Client: My target is a two-component system response regulator from Methylococcaceae, possibly just one domain of it, and my binder is a nanobody. How does the starting design sit?

Target: MSTRVLIVQDNPQNRYLLEFMLHSVGLTTLSASNGQLGLEVALSEQPDLILMDIQMPAMDGYETTRLLKQDPKTRDIPVIGVSSYAMASSRKQALEAGMVAYIEKPLIPETFLSQLEPFLP

Starting design: EVQLVESGGGLVQPGGSLRLSCAASGRSFNMRLMGWFRQAPGKGRELVASITGSRGRTYYPDSVEGRFTISRDNAKRMVYLQMNSLRAEDTAVYYCAALEVDGDYGSHLYWGQGTQVTVSS

Co-folded model of the target and the binder:
Amino acid sequence: MSTRVLIVQDNPQNRYLLEFMLHSVGLTTLSASNGQLGLEVALSEQPDLILMDIQMPAMDGYETTRLLKQDPKTRDIPVIGVSSYAMASSRKQALEAGMVAYIEKPLIPETFLSQLEPFLP
Amino acid sequence: EVQLVESGGGLVQPGGSLRLSCAASGRSFNMRLMGWFRQAPGKGRELVASITGSRGRTYYPDSVEGRFTISRDNAKRMVYLQMNSLRAEDTAVYYCAALEVDGDYGSHLYWGQGTQVTVSS
Repeated sequence: MSTRVLIVQDNPQNRYLLEFMLHSVGLTTLSASNGQLGLEVALSEQPDLILMDIQMPAMDGYETTRLLKQDPKTRDIPVIGVSSYAMASSRKQALEAGMVAYIEKPLIPETFLSQLEPFLP
Repeated sequence: EVQLVESGGGLVQPGGSLRLSCAASGRSFNMRLMGWFRQAPGKGRELVASITGSRGRTYYPDSVEGRFTISRDNAKRMVYLQMNSLRAEDTAVYYCAALEVDGDYGSHLYWGQGTQVTVSS
């Protein structure tokens, strides 16, 4: 049985990149192009892990995560934030929103699985 | 900066075979993950094969597993896709893809121009 990862990312090239990296380590993917769709897919598909882009228009990754954590049906799904900016305040904000970890870009194929492994079933 | 050029597409009958080639060039040839996506009319791009840079771990989705084989020749800077037992559903433009990590600019997914594969009697 393959672990299923939901990618929430508004940029199509970044979605393809994440799909490419996740498949390279034996994980399968679901995708959502914005935070609202991310909420809907998380509820309906019950992924094992969510990779959440932080900078999204309208509803950013922090707000999307807060909403996921408010719903009993999705609150236990681990959420890992992905961002281009690695500031101390950004990491603190991610943890306060309910994310279990925060991955700073660039994403490196050789270490990517080890960054996810603690949170996979 | 990375250039990918595909070749080997064409018209083939169901059950037939084709071998696609992808020549990679560029100043920074540190490709950690190479692969093939395909795009049928009216659909998004679908990953159909990937191979890691060292020792070549491969991935295939169920739709092509057992029929497609990815390989690479690092000395020639080539990636290949052997496609056997082709079906009408395999008709698509096939794109070579490469993930490059540039320390200052992050991870980049580079694409070739695409090569058409048509499976029709």

Consultant: All structures and binding outcomes here are computed, not measured, and numbering runs sequentially along each chain. The nanobody covers a mostly helical patch. Its Leu33, Phe37, Leu47, Ser50, Ala97, Leu99 and Leu109 surround target Phe20. Binder Arg32 forms a salt bridge with target Glu110, and binder Ser107 hydrogen-bonds to the backbone of target Leu107.

Client: For the first trial, what's the effect of M34W, A97M and S107A on binding?

Consultant: Strongly negative, as predicted, with no reliable pose. Binder positions 34 and 97 lie by target Phe20, where larger side chains may not fit, and Ala107 lacks serine's hydroxyl. Any could be responsible, and the start remains the running best.

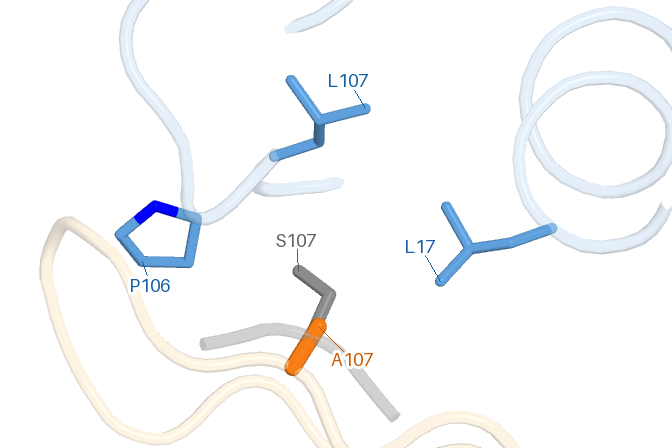
S107A overlaid on the earlier pose near target Leu17, Pro106 and Leu107, with the old side chain gray, the new orange and target residues blue. Each close-up shows one of several predicted models, with close polar atoms joined by dashes; the discussion ignores those that don't recur across predictions.

Client: Is the D104G variant a stronger binder?

Consultant: No, it's predicted to bind about as well. Neither aspartate nor glycine at this CDR3 position keeps a steady hold on the target, so the edit isn't kept.

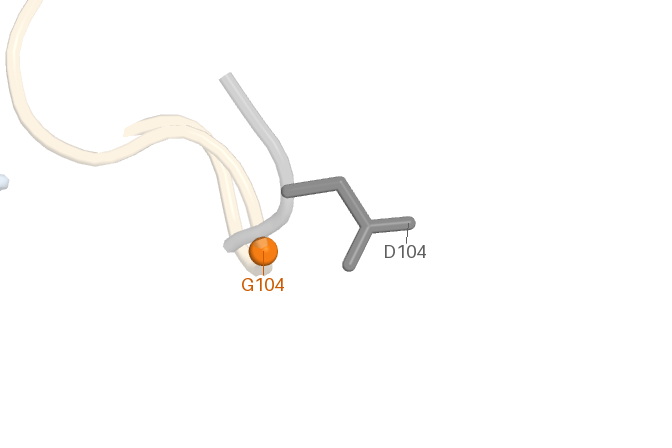
D104G, with no target residue close enough to draw.

Client: Is the variant with R32W, L99I and S107V stronger than the running best?

Consultant: Yes, it's predicted to be stronger. In CDR1, Trp32 gives up the salt bridge but hydrogen-bonds to target Glu110 and lies against Met21, Pro109 and Leu113. Binder Ile99 keeps target Leu17, Phe20 and Met21 while releasing Pro109. Binder Val107 trades a hydrogen bond for contact with target Leu17 and Pro109. Covering more hydrophobic surface probably helps, though no edit can be credited alone. All three carry forward.

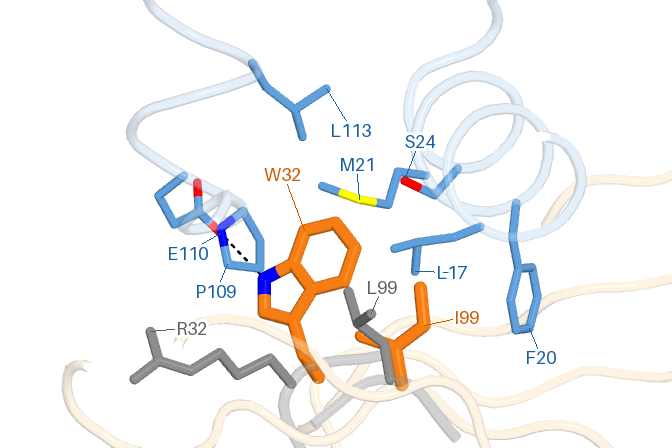
L99I and R32W among target Leu17, Phe20, Met21, Pro109, Glu110 and Leu113.

Client: Do S50G, R57L, I99F and L109I push affinity up or down?

Consultant: Far down in the prediction, which finds no dependable pose. Binder Ser50, Ile99 and Leu109 all touch target Phe20, and binder Arg57 meets target Val25. Reshaping so much around one ring may spoil the fit, so the running best stands.

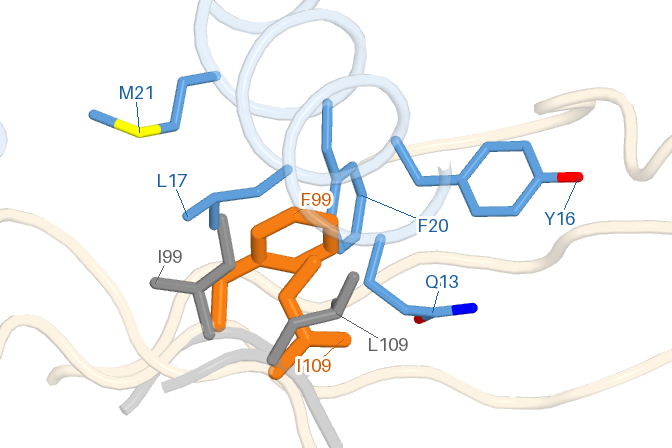
I99F and L109I overlaid on the earlier pose near target Tyr16, Leu17, Phe20 and Met21.

Client: Would ordering W32L, L33T and V107M together give me a better binder?

Consultant: No, a much worse one is expected. Binder Leu32 holds none of tryptophan's contacts, and Thr33 keeps target Phe20 but loses Ser24. Binder Met107 shifts from target Leu17 to Met21 and Leu107, retaining Pro109. Losing the broad indole ring plausibly contributes. None is kept.

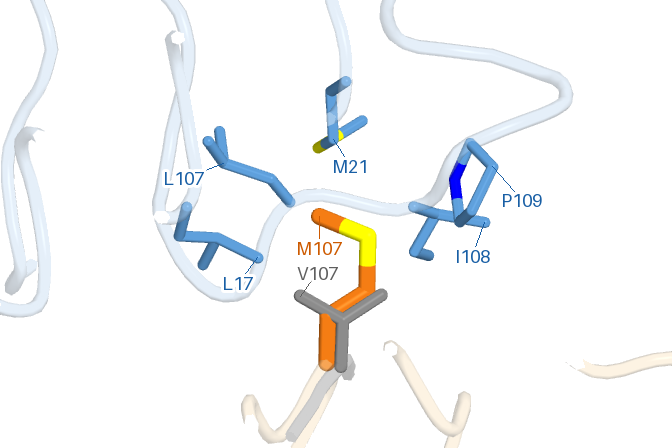
V107M near target Leu17, Met21, Leu107 and Pro109.

Client: Say what V107L does to the interaction.

Consultant: It loosens the modelled interaction greatly and is dropped. Leucine keeps target Leu17 and Pro109 and adds Met21 and Leu107. But binder Trp32 loses target Glu110 and Leu113, and binder Ile99 loses target Leu17. The longer side chain seems to gain contacts at its neighbors' expense.

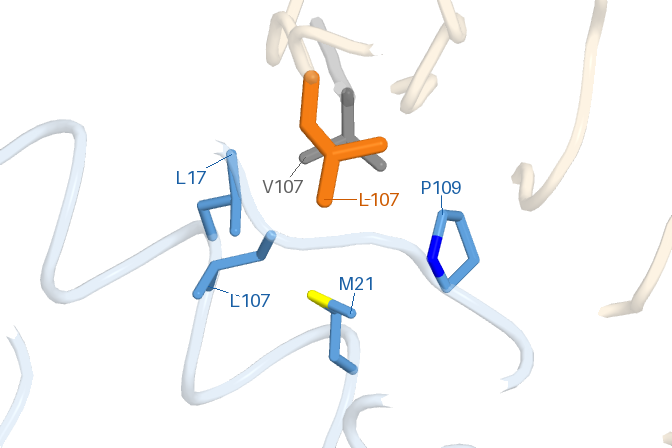
V107L beside target Leu17, Met21, Leu107 and Pro109.

Client: What's the effect of V101F, D104G and Y105M?

Consultant: Negative, by prediction. In CDR3, Phe101 adds target Ile108 to valine's contact with Pro109, while Met105 still only grazes target Pro106 and Gly104 loses a faint contact there. Binder Tyr59 gains a hydrogen bond to target His23, but Trp32 loses its bond to target Glu110, possibly the greater cost. The running best stays.

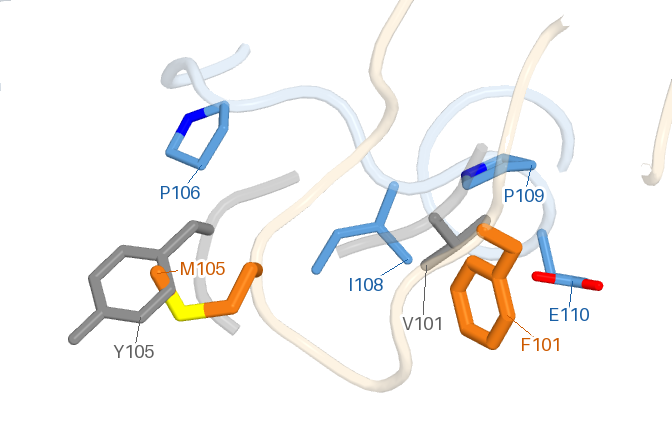
V101F and Y105M near target Pro106, Ile108, Pro109 and Glu110.

Client: Is the variant with L33F, Y59P, I99P and G103L a stronger binder?

Consultant: No, it's computed to be far weaker, with no trustworthy pose. Prolines replace binder Tyr59, which meets target His23, and Ile99, which meets target Leu17, Phe20 and Met21, and they may distort the backbone. Binder Phe33 adds bulk by target Phe20, while Gly103 had no steady contact. All four are discarded.

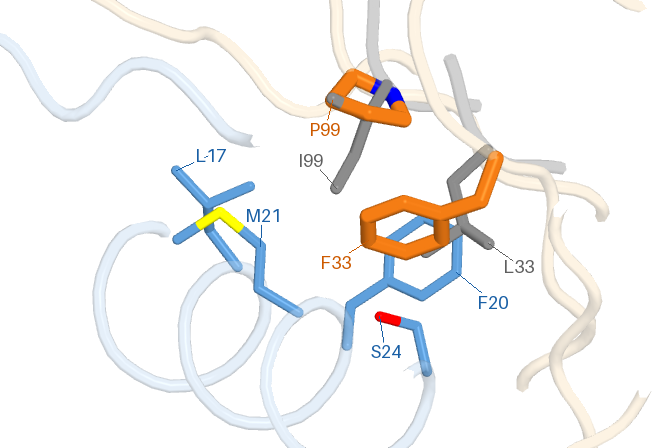
L33F and I99P with target Leu17, Phe20, Met21 and Ser24.

Client: Is L33A stronger than the running best?

Consultant: Yes, it's predicted to be stronger, and it carries forward. Alanine keeps target Phe20 and releases Ser24. Binder Trp32 now reaches target Ser24 and Val25, and binder Ser50 hydrogen-bonds to Ser24. Trimming the side chain apparently lets its neighbors settle closer.

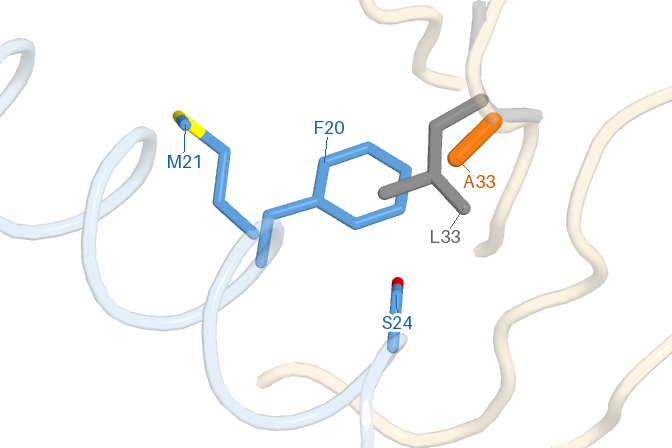
L33A beside target Phe20, Met21 and Ser24.

Client: Does R57S push affinity up or down?

Consultant: Sharply down in the model, so it isn't kept. In CDR2, arginine's long side chain rests against target Val25, whereas serine only brushes target His23. That lost contact may matter in this particular design.

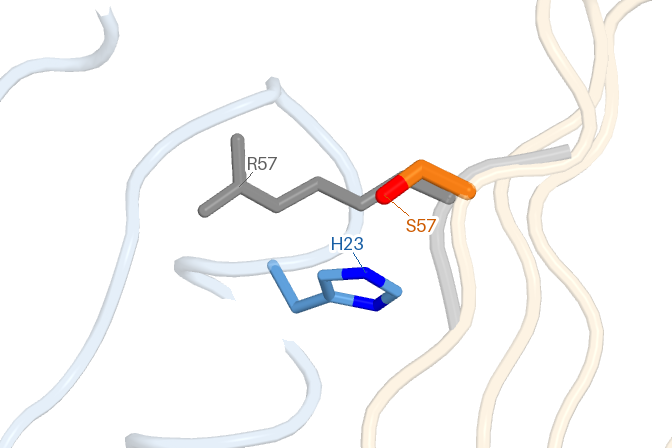
R57S near target His23, with the old binder laid onto the new pose.

Client: Would ordering G53I give me a better binder?

Consultant: No, an equivalent one is expected. Neither glycine nor isoleucine at this CDR2 position engages the target steadily, and the running best is unchanged.

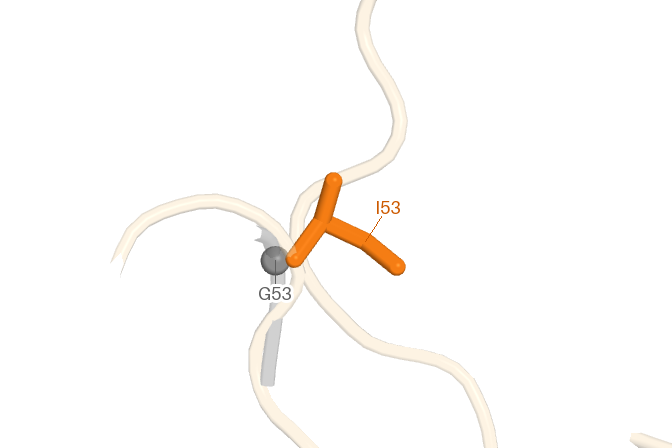
G53I, with no target residue within drawing range.

Client: Say what G53I, R57S and G103E do together.

Consultant: They loosen the predicted interaction greatly. Binder Ser57 swaps target Val25 for hydrogen bonds to His23, while Ile53 and Glu103 find no steady partner. The pose shifts: binder Glu46 and Leu47 gain target Tyr16, and Ala33 gains target Ser24, but Trp32 loses target Met21, Ser24 and Pro109. The new contacts apparently don't compensate, and the set is dropped.

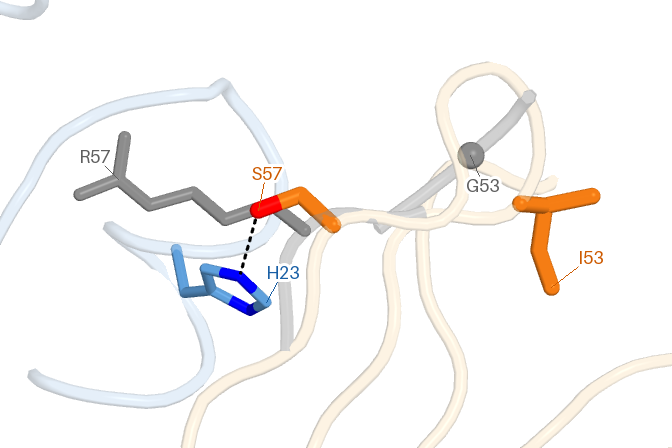
R57S and G53I with target His23, the old binder laid onto the new pose.

Client: What's the effect of F29S?

Consultant: Neutral, as computed. This CDR1 position makes no lasting target contact with either side chain, so the running best stands.

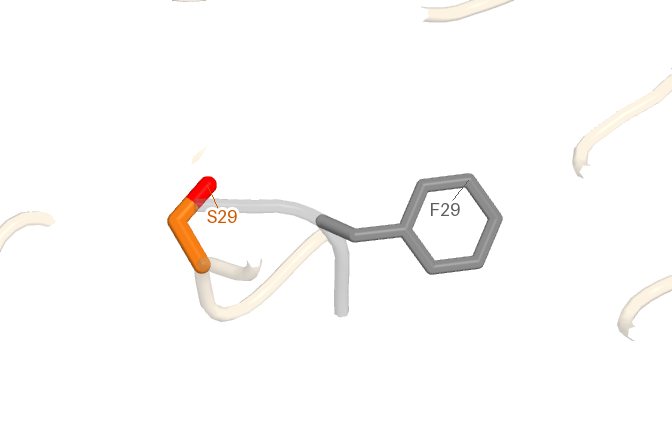
F29S, with no target residue near enough to show.

Client: Is the variant with A33S, I99D and V107A a stronger binder?

Consultant: No, it's predicted to be much weaker, without a reliable pose. Binder Asp99 would put a charge against hydrophobic target Leu17, Phe20 and Met21, which is probably costly. Binder Ser33 adds polarity by target Phe20, and Ala107 offers less surface to target Leu17, Leu107 and Pro109. None is kept.

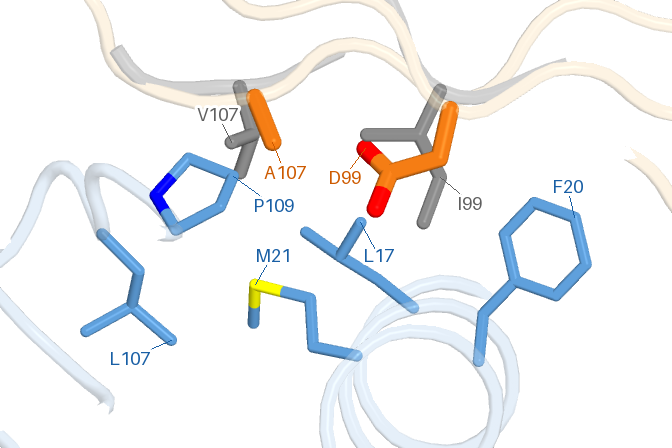
V107A and I99D with target Leu17, Phe20, Met21, Leu107 and Pro109.

Client: Is the variant with G35T, R57S and D104F stronger than the running best?

Consultant: No, far weaker by prediction, and its placement is uncertain. Binder Thr35 may crowd target Phe20, Ser57 replaces the arginine that meets target Val25, and Phe104 adds bulk near target Pro106. Their effects can't be separated, and the running best stays.

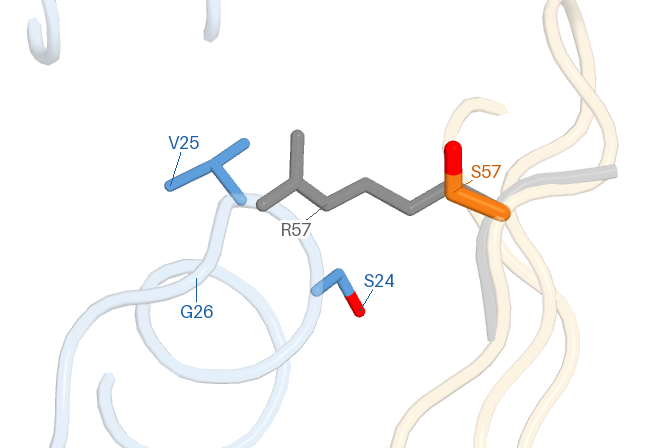
R57S overlaid on the earlier pose near target Ser24, Val25 and Gly26.

Client: Do F29S, G53I, R57S and Y105H push affinity up or down?

Consultant: Up, in the prediction, and all four carry forward. Binder Ser29 and Ile53 make no steady contact, Ser57 leaves target Val25 and skims Ser24, and His105 grazes target Pro106 as tyrosine did. These contacts don't explain the gain. Alone, F29S and G53I look neutral and R57S very harmful, while Y105H has no trial of its own, so context evidently matters.

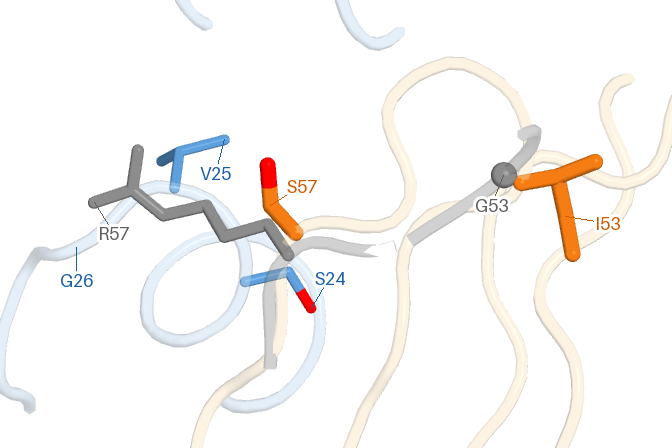
R57S and G53I near target Ser24, Val25 and Gly26.

Client: Would ordering W32Y, A33L and H105Y give me a better binder?

Consultant: No, a worse one is expected. Binder Tyr32 keeps only target Pro109, losing Met21, Ser24, Val25 and the hydrogen bond to Glu110. Binder Leu33 regains target Ser24 while Ser50 loses its bond there, consistent with crowding. Binder position 105 still just brushes target Pro106. These edits are dropped.

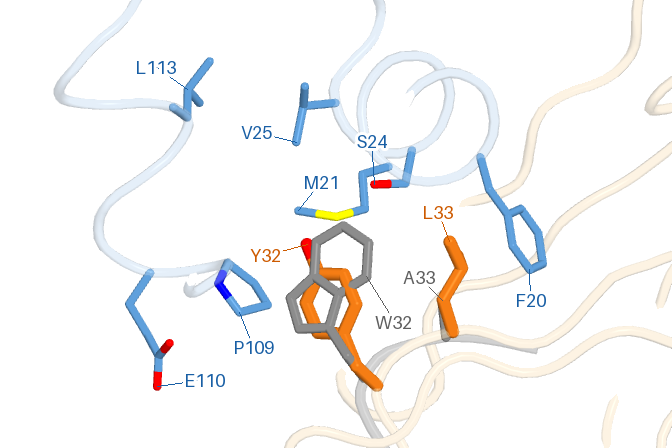
W32Y and A33L among target Phe20, Met21, Ser24, Val25, Pro109 and Glu110.

Client: Which design is best overall?

Consultant: The one carrying F29S, R32W, L33A, G53I, R57S, L99I, Y105H and S107V. It is predicted to bind far better than the start, with a confidently modelled interface.

Final design: EVQLVESGGGLVQPGGSLRLSCAASGRSSNMWAMGWFRQAPGKGRELVASITISRGSTYYPDSVEGRFTISRDNAKRMVYLQMNSLRAEDTAVYYCAAIEVDGDHGVHLYWGQGTQVTVSS

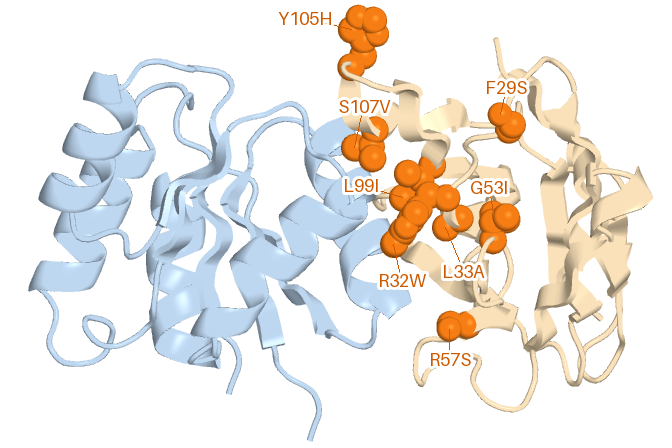
The final complex, with the target pale blue, the binder pale orange and side chains that differ from the start as orange spheres.

Client: What does this target want from a binder?

Consultant: The predictions favor a snug hydrophobic surface around target Phe20 and neighboring Tyr16, Leu17 and Met21, supplied by binder Phe37, Leu47, Ala97, Ile99 and Leu109. They favor a broad aromatic, tryptophan, at binder position 32, spanning target Met21, Val25 and Pro109 and hydrogen-bonding to Glu110. Beside it they favor a small alanine at 33, and at 107 a compact valine against target Leu17, Leu107 and Pro109. Hydrogen bonds edge the patch, from binder Ser50, Tyr59 and Trp111 to target Ser24, His23 and Gln13 respectively.

They disfavor lengthening binder position 107 and, less certainly because those edits come in groups, shrinking 32 or putting charge, proline or extra bulk against target Phe20. Serine at binder position 57 is favored only alongside the other final edits.